Nanobody substitutions against an HxlR-type protein

The target is an HTH hxlR-type domain-containing protein from Pseudomonadota.

Target sequence: MRDVLDRIGDQWSMLVLSSLWEGTKRFNELGRQIGDISKQMLSRTLRRLEQDGFVRRTVYAEVPPRVEYELTDLGRSFMEPMRALVVWADENHAAIRAARNHYQD

Starting nanobody (VHH) sequence: DVQLVESGGGLVQPGGSLRLSCAASGFILNIYEMGWFRQAPGKEREFIGSIRVSNGRTFYAVSEKGRFTISRDNSKNTLYLQMNSLRPEDTAVYYCAAKVSLSPTQEVVYWGQGTLVTVSS

The predicted pose of the binder on its target:
Amino acid sequence: MRDVLDRIGDQWSMLVLSSLWEGTKRFNELGRQIGDISKQMLSRTLRRLEQDGFVRRTVYAEVPPRVEYELTDLGRSFMEPMRALVVWADENHAAIRAARNHYQD
Amino acid sequence: DVQLVESGGGLVQPGGSLRLSCAASGFILNIYEMGWFRQAPGKEREFIGSIRVSNGRTFYAVSEKGRFTISRDNSKNTLYLQMNSLRPEDTAVYYCAAKVSLSPTQEVVYWGQGTLVTVSS
């Protein structure tokens, strides 16, 4: 339970999973779509998501080798409920900002 | 590593048949799926079909229904592609591929060198 909740709280993991929801991608495509992630952090995040069973890494033994990432079935089933939270956050961010501004200053 | 060697390509007339072979060697015990692809001049590599090593279940691309049959000889670690009713548009280099699973979330796909099939009258 707690390890799954740790992924919900991890910005980089959620961004990578959201990007892969759209389909299979290569490393540099992920980096470009996320935008502000370092290559070191992207690599670490992908390895962590592979270890958790959410992401599959496929190496095509070509010259040069081609590496692709995609959501596993488990990764997709995790993202199904998380999409509802993303929609809720997007719809309510203005109200959250207004409340925060009242207390922060 | 896995090595794959295709054979059986050549020139055939329209309407004819060919059987391609793919011999697998090396660390073959970890192969869980084998398949056939082709690449016509100027086109991207196209999936034809595959076979699961453990149970022999086959899967075919929708575009290749009914004319091509995939089989495998476990004792010789050889994959076959039987092609019938060949057409000029089937002219391509045919590649054997093998999937090796390293873990539930990591796999490697190996390719053969390819064998040329030319369908021409």
């Amino acid at each position: 339970m707690r390890d799954v909740l740790d992924r919900i709280g991890d910005q980089w993991s959620m961004l990578v999973l959201s990007s892969l929801w759209e389909g299979t991608k290569r490393f540099n495509e992920l980096g470009r779509q996320i935008g502000d992630i370092s290559k070191q952090m992207l690599s670490r995040t992908l390895r962590r998501l592979e270890q958790d069973g959410f992401v599959r890494r496929t190496v095509y033994a070509e010259v040069p080798p081609r590496v692709e990432y995609e959501l596993t079935d488990l990764g997709r089933s995790f993202m199904e409920p998380m999409r509802a939270l993303v929609v809720w956050a997007d719809e309510n961010h203005a109200a959250i900002r207004a409340a925060r501004n009242h207390y922060q200053d | 590593d896995v090595q794959l060697v295709e054979s059986g390509g050549g020139l055939v007339q329209p309407g004819g048949s060919l059987r391609l072979s793919c011999a697998a060697s090396g660390f073959i015990l970890n192969i869980y799926e084998m398949g056939w692809f082709r690449q016509a001049p100027g086109k991207e590599r196209e999936f034809i079909g595959s076979i699961r090593v453990s149970n022999g279940r086959t899967f075919y691309a929708v575009s290749e229904k009914g004319r091509f049959t995939i089989s495998r000889d476990n004792s010789k670690n050889t994959l076959y592609l039987q092609m019938n009713s060949l057409r000029p548009e089937d002219t391509a280099v045919y590649y054997c591929a093998a999937k090796v699973s390293l873990s539930p979330t990591q796999e490697v796909v190996y390719w053969g060198q390819g064998t040329l099939v030319t369908v021409s009258s």

All structures and changes in binding described here are computed, not measured.

1. In the binder's CDR3 (numbering is sequential along each chain), the substitutions are Gln106 to Trp, Glu107 to Ser and Val108 to Thr. The starting sequence serves as the parent and has no reliable pose, so its contacts are unknown. The design underperforms in silico. Its own placement is also uncertain, leaving no evidence that the large indole finds a partner.

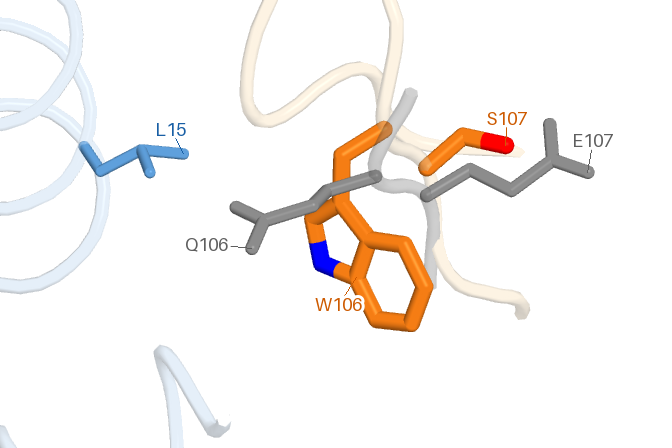
Gln106 to Trp and Glu107 to Ser near target Leu15, with the parent overlaid on the new pose; old side chains are gray, new ones orange and target residues blue. These views use one predicted model apiece and draw its polar contacts as dashes; the description keeps to bonds found in a majority of the models.

2. The same CDR3 stretch, with no known contacts, takes Gln106 to Tyr, Glu107 to Val and Val108 to Trp. Predicted affinity is lower than the parent's. No dependable pose emerges, which suggests that hydrophobic bulk here is not enough to anchor the loop.

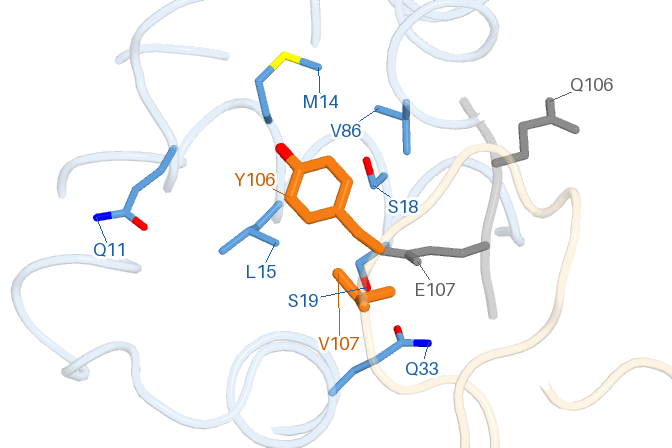
Gln106 to Tyr and Glu107 to Val near target Met14, Leu15 and Val86, with the parent overlaid on the new pose.

3. Gln106 to Ser and Glu107 to Ala shorten two polar binder side chains whose partners are unknown. The modelled interaction gets weaker. The binder still cannot be placed, and the effects of lost length and lost charge cannot be separated.

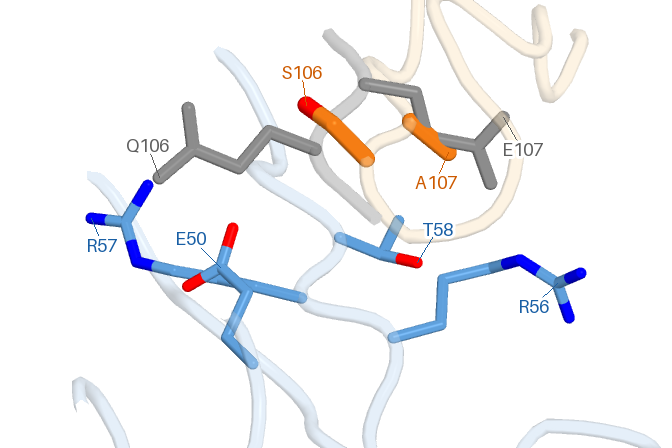
Gln106 to Ser and Glu107 to Ala, with target Glu50, Arg56, Arg57 and Thr58.

4. The end of CDR3, also without assigned contacts, receives Val108 to Ile, Val109 to Tyr and Tyr110 to Leu. The combination is computed to be unfavorable. It effectively moves an aromatic ring back one position, but there is no trustworthy complex to explain the cost.

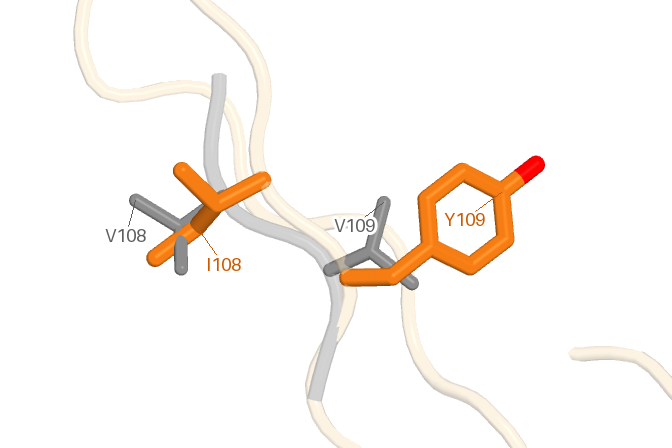
Val108 to Ile and Val109 to Tyr, with the parent overlaid on the new pose and no target residue nearby.

5. Ile28 to Thr in CDR1 accompanies Gln106 to Ser and Glu107 to Ala, all at positions with undefined contacts. Predicted affinity is probably lower, and the parent stays. The pose remains unresolved, with no sign that a more polar CDR1 rescues the pair from design 3.

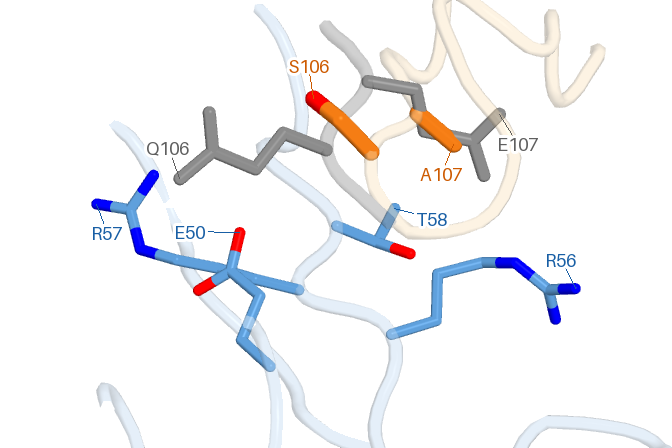
Gln106 to Ser and Glu107 to Ala beside target Glu50 and Arg56 through Thr58.

6. Leu29 to Ser in CDR1 joins Gln106 to Pro and Glu107 to Ala, again with no known contacts to lose. This design underperforms the parent in silico. Proline restricts the backbone and removes an amide hydrogen, though without a settled pose its role is speculative.

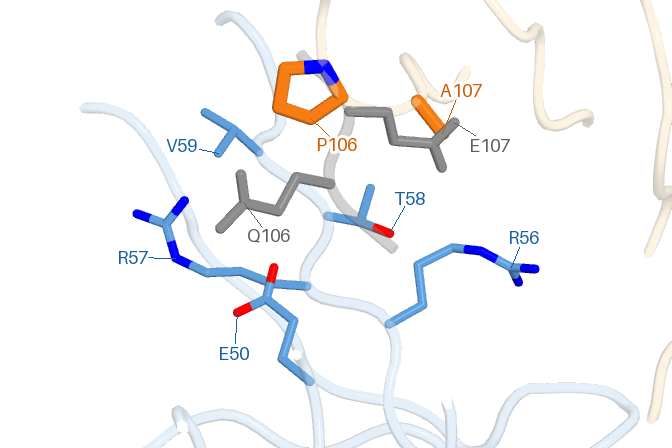
Gln106 to Pro and Glu107 to Ala, with target Glu50 and Arg56 through Val59.

7. Pro104 to Tyr, Thr105 to Glu and Gln106 to Asn rewrite the middle of CDR3, whose partners are undetermined. The result is a weaker modelled interaction. Placement stays uncertain, and no single substitution can be blamed.

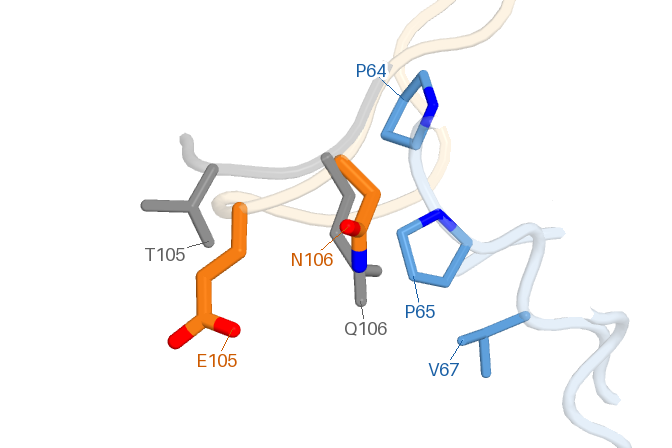
Thr105 to Glu and Gln106 to Asn near target Pro64, Pro65 and Val67, with the parent overlaid on the new pose.

8. Val108 to Ala and Tyr110 to Phe trim two binder residues with no established contacts. Predicted affinity falls. The lost branching or the lost hydroxyl could matter, but the complex is too uncertain to say.

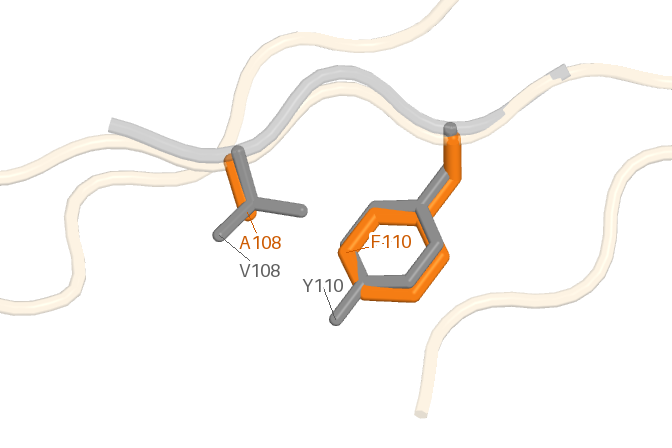
Val108 to Ala and Tyr110 to Phe, with the parent overlaid on the new pose and no target residue in range.

9. Thr105 to Ser and Val108 to Arg remove a methyl group and add a positive charge at binder positions with unknown partners. The pair is computed to be unfavorable. No reliable pose is available to explain why.

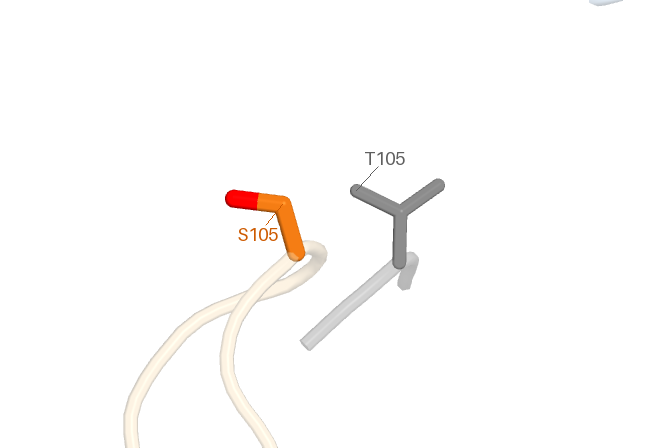
Thr105 to Ser, with the parent overlaid on the new pose and no target residue close enough to draw.

10. Pro104 to Lys and Tyr110 to Lys exchange two CDR3 rings, neither with assigned contacts, for flexible cations. The modelled interaction weakens. As in design 9, added positive charge brings no well-defined binding mode.

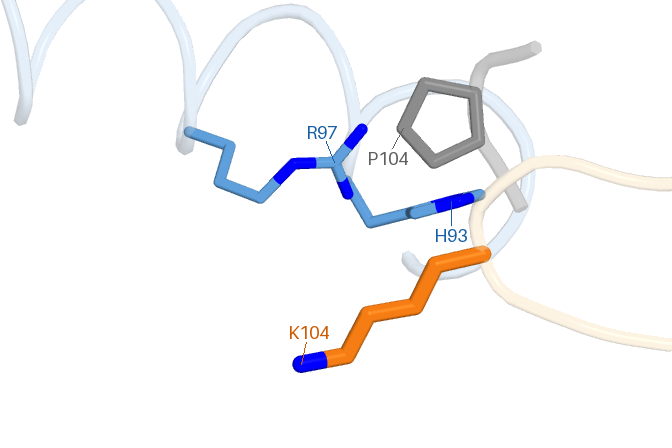
Pro104 to Lys near target His93 and Arg97, with the parent overlaid on the new pose.

11. The binder takes Thr105 to Glu and Gln106 to Thr, where the parent's contacts are undefined. It underperforms in silico, so the starting sequence remains the parent. The pose is too doubtful to supply a reason.

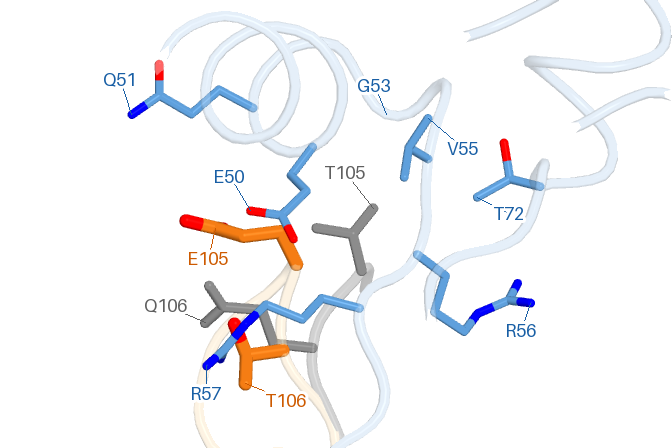
Thr105 to Glu and Gln106 to Thr, with target residues including Glu50, Gly53, Arg56 and Arg57.

12. Tyr32 to Glu in CDR1 comes with Pro104 to Tyr and Glu107 to Asp in CDR3; none of the old residues has a known partner. Predicted affinity is higher, and this design becomes the parent. A pose now emerges. Binder Asp107 forms a salt bridge with target Arg56, rests against Thr58, and makes backbone-to-backbone hydrogen bonds with Arg57 and Val59. Binder Tyr104 only grazes target Gly53 and Arg56, while Glu32 makes no lasting contact. Pairing of CDR3 with the target strand likely underlies the gain, though no substitution is isolated.

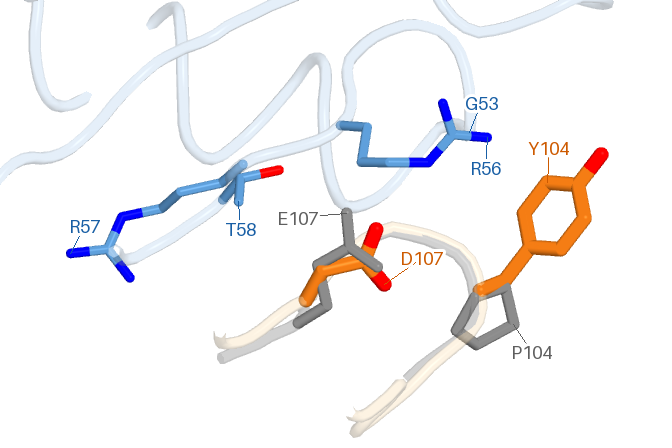
Pro104 to Tyr and Glu107 to Asp, with target Gly53, Arg56, Arg57 and Thr58.

13. The substitutions are Tyr104 to Pro, Thr105 to Gly and Asp107 to Ser. In the parent, Tyr104 and Asp107 make the contacts just described. Thr105 lies against target Gly53 and Val55, hydrogen-bonds to the Glu50 backbone, and pairs its main chain with that of Arg57. The modelled interaction gets much weaker, and the defined pose disappears. Proline's constraint, glycine's flexibility and the lost salt bridge may together undo the strand pairing.

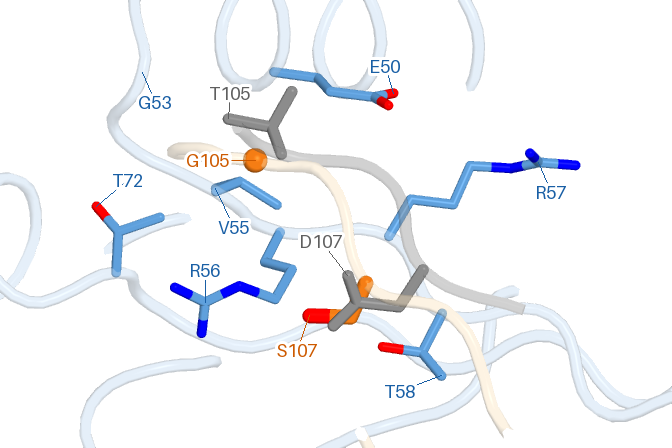
Thr105 to Gly and Asp107 to Ser, with target residues including Glu50, Gly53, Val55 and Arg56.

14. Leu29 to Ser changes a binder residue with no persistent contact, and Asp107 to Ile changes the one salt-bridged to target Arg56. The design outperforms the parent in silico, and both substitutions carry forward. Ile107 keeps the backbone bonds to target Arg57 and Val59 and lies against Arg56 and Thr58. Binder Tyr104 gains a hydrogen bond to the backbone of target Leu74, while Ser29 has no steady partner. The salt bridge from position 107 thus appears dispensable, perhaps because the main chain does the essential work.

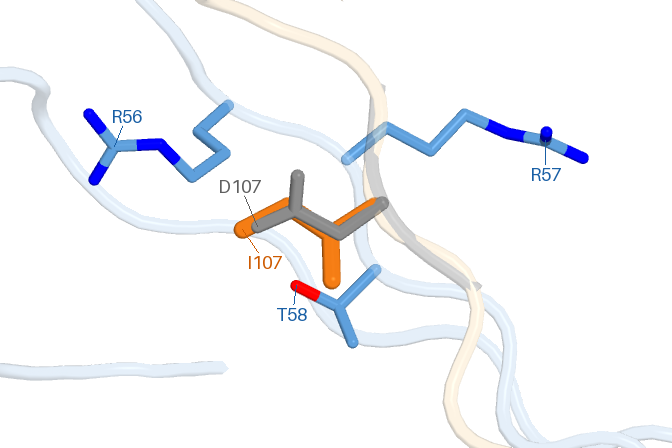
Asp107 to Ile, with target Arg56, Arg57 and Thr58.

15. Ser29 to Asp and Ile107 to Ala revisit those binder positions, the first without stable contacts and the second resting on target Arg56 and Thr58. The pair is computed to be favorable and gives the new parent. Ala107 retains the backbone pairing and the Thr58 contact but no longer leans on Arg56. Binder Glu32 now forms a salt bridge with that arginine, and binder Lys99 forms one with target Glu70, despite sitting near the like charge of Arg56. Binder Thr105 loses contact with target Val55. The smaller alanine plausibly leaves room for this charge network. Asp29 has no steady contact, although a longer-range electrostatic contribution cannot be excluded.

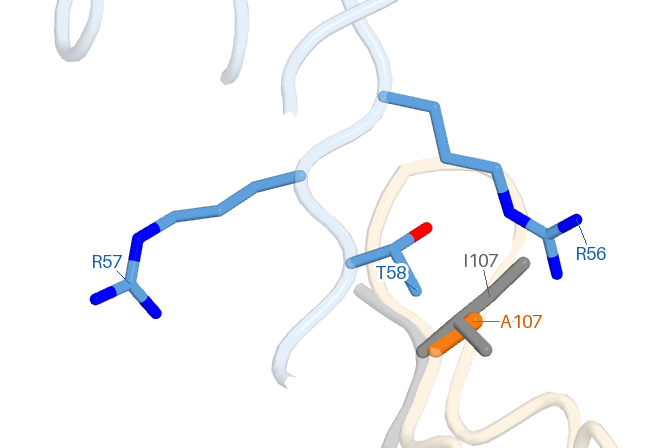
Ile107 to Ala, with target Arg56, Arg57 and Thr58.

16. CDR3 receives Ser103 to Thr, Tyr104 to Ser and Thr105 to Tyr. In the parent, the backbones of Ser103 and Tyr104 hydrogen-bond to target Arg56. Tyr104 also lies on target Thr72 and Leu74 and bonds to the Leu74 backbone, while Thr105 fits against target Glu50 and Gly53. Predicted affinity is far lower. Thr103 and Ser104 merely brush Arg56; Tyr105 keeps the Glu50 contact and the backbone bond to Arg57 but loses Gly53. Removing the ring at 104 likely costs an anchor, and a ring at 105 may fit poorly.

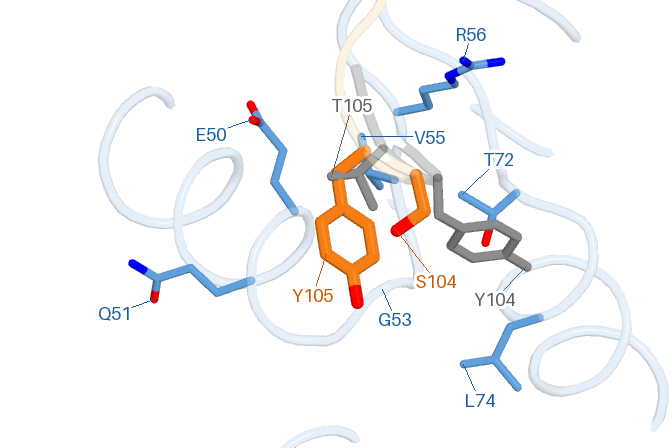
Tyr104 to Ser and Thr105 to Tyr, with target residues including Glu50, Gly53, Thr72 and Leu74.

17. Glu32 to Tyr replaces the binder's salt-bridge partner for target Arg56, and Thr105 to Tyr enlarges the residue beside target Glu50 and Gly53. The design underperforms by a wide margin in silico and can no longer be placed reliably. Since design 16 holds a pose with Tyr105, the missing carboxylate is a plausible contributor, though it is not tested alone.

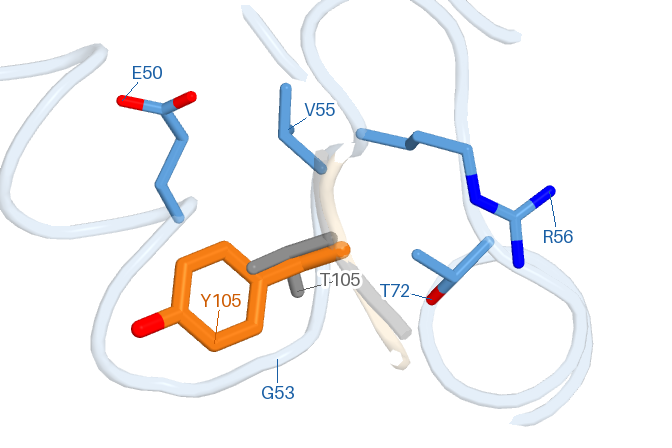
Thr105 to Tyr, with target Glu50, Gly53, Val55, Arg56 and Thr72.

18. The binder takes Glu32 to Tyr, Lys99 to Asn and Tyr104 to Phe. The old residues engage target Arg56, Glu70 and the Thr72–Leu74 patch, respectively. The set is computed to be strongly unfavorable, and no dependable pose remains. The neutral replacements cannot form salt bridges, and phenylalanine lacks the hydroxyl for bonding to the Leu74 backbone, so the cost probably reflects combined polar losses.

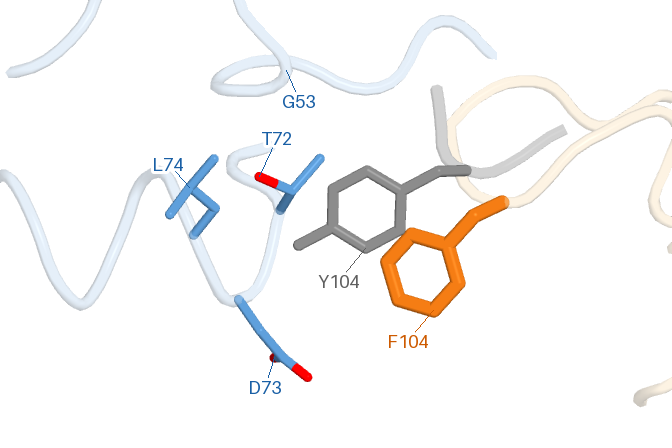
Tyr104 to Phe near target Gly53, Thr72, Asp73 and Leu74, with the variant overlaid on the parent's pose.

19. Lys99 to Arg and Gln106 to Thr alter binder residues that form a salt bridge with target Glu70 and a hydrogen bond with target Glu50, respectively. The modelled interaction gets weaker, and the parent stays. Arg99 loses the bridge yet remains near the positive charge of target Arg56. Thr106 loses the Glu50 bond and only skims target Arg56 and Arg57. Arginine seems to keep the repulsion without the compensating attraction, and threonine is probably too short to reach Glu50.

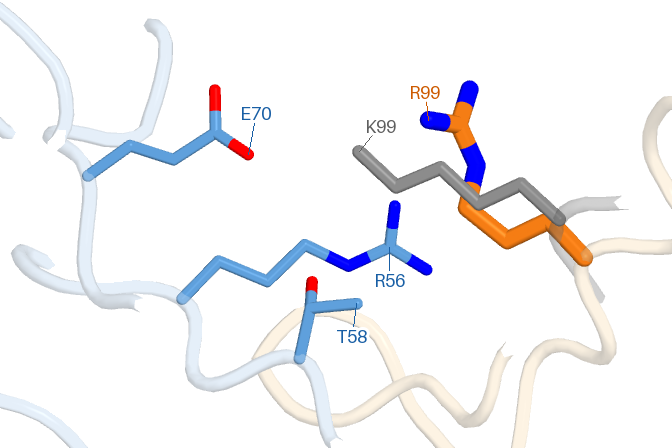
Lys99 to Arg, with target Arg56, Thr58 and Glu70.

Design 15 is the best overall, with far higher predicted affinity than the start and an interface modelled with moderate confidence. Its net substitutions are Leu29 to Asp, Tyr32 to Glu, Pro104 to Tyr and Glu107 to Ala.

Final sequence: DVQLVESGGGLVQPGGSLRLSCAASGFIDNIEEMGWFRQAPGKEREFIGSIRVSNGRTFYAVSEKGRFTISRDNSKNTLYLQMNSLRPEDTAVYYCAAKVSLSYTQAVVYWGQGTLVTVSS

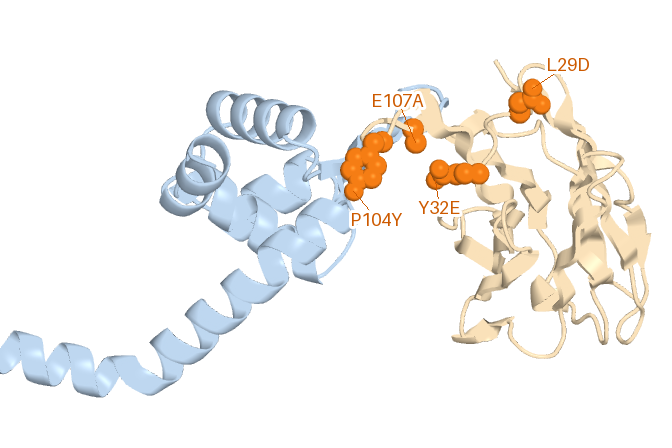
The final complex, with the target pale blue, the binder pale orange and side chains that differ from the start as orange spheres.

The predictions favor a binder whose CDR3 pairs with the target's backbone, with binder Thr105, Ala107 and Val109 running along target Arg57, Val59 and Ala61. At one end, binder Val109 and framework Trp111 rest on target Tyr60, Tyr110 lies against target Ala61, and Trp111 hydrogen-bonds to target Glu62. A small side chain is favored at 107 when Glu32 and Tyr104 are present. Context matters, since both Ala107 and Tyr104 also appear in early designs that underperform in silico, each time with Gln106 replaced.

Around that pairing, the predictions favor an acid at binder position 32 to meet target Arg56, supported by hydrogen bonds from Ser101 and the backbones of Ser103 and Tyr104. They also favor lysine at 99 for target Glu70, tyrosine at 104 for Thr72 and Leu74, compact threonine at 105 beside Gly53, and glutamine at 106 to reach Glu50. Changes to avoid include removing Glu32 or Tyr104, replacing Thr105 or Gln106, and treating arginine as equivalent to Lys99. Every design changes several residues at once, so these individual preferences remain inferences.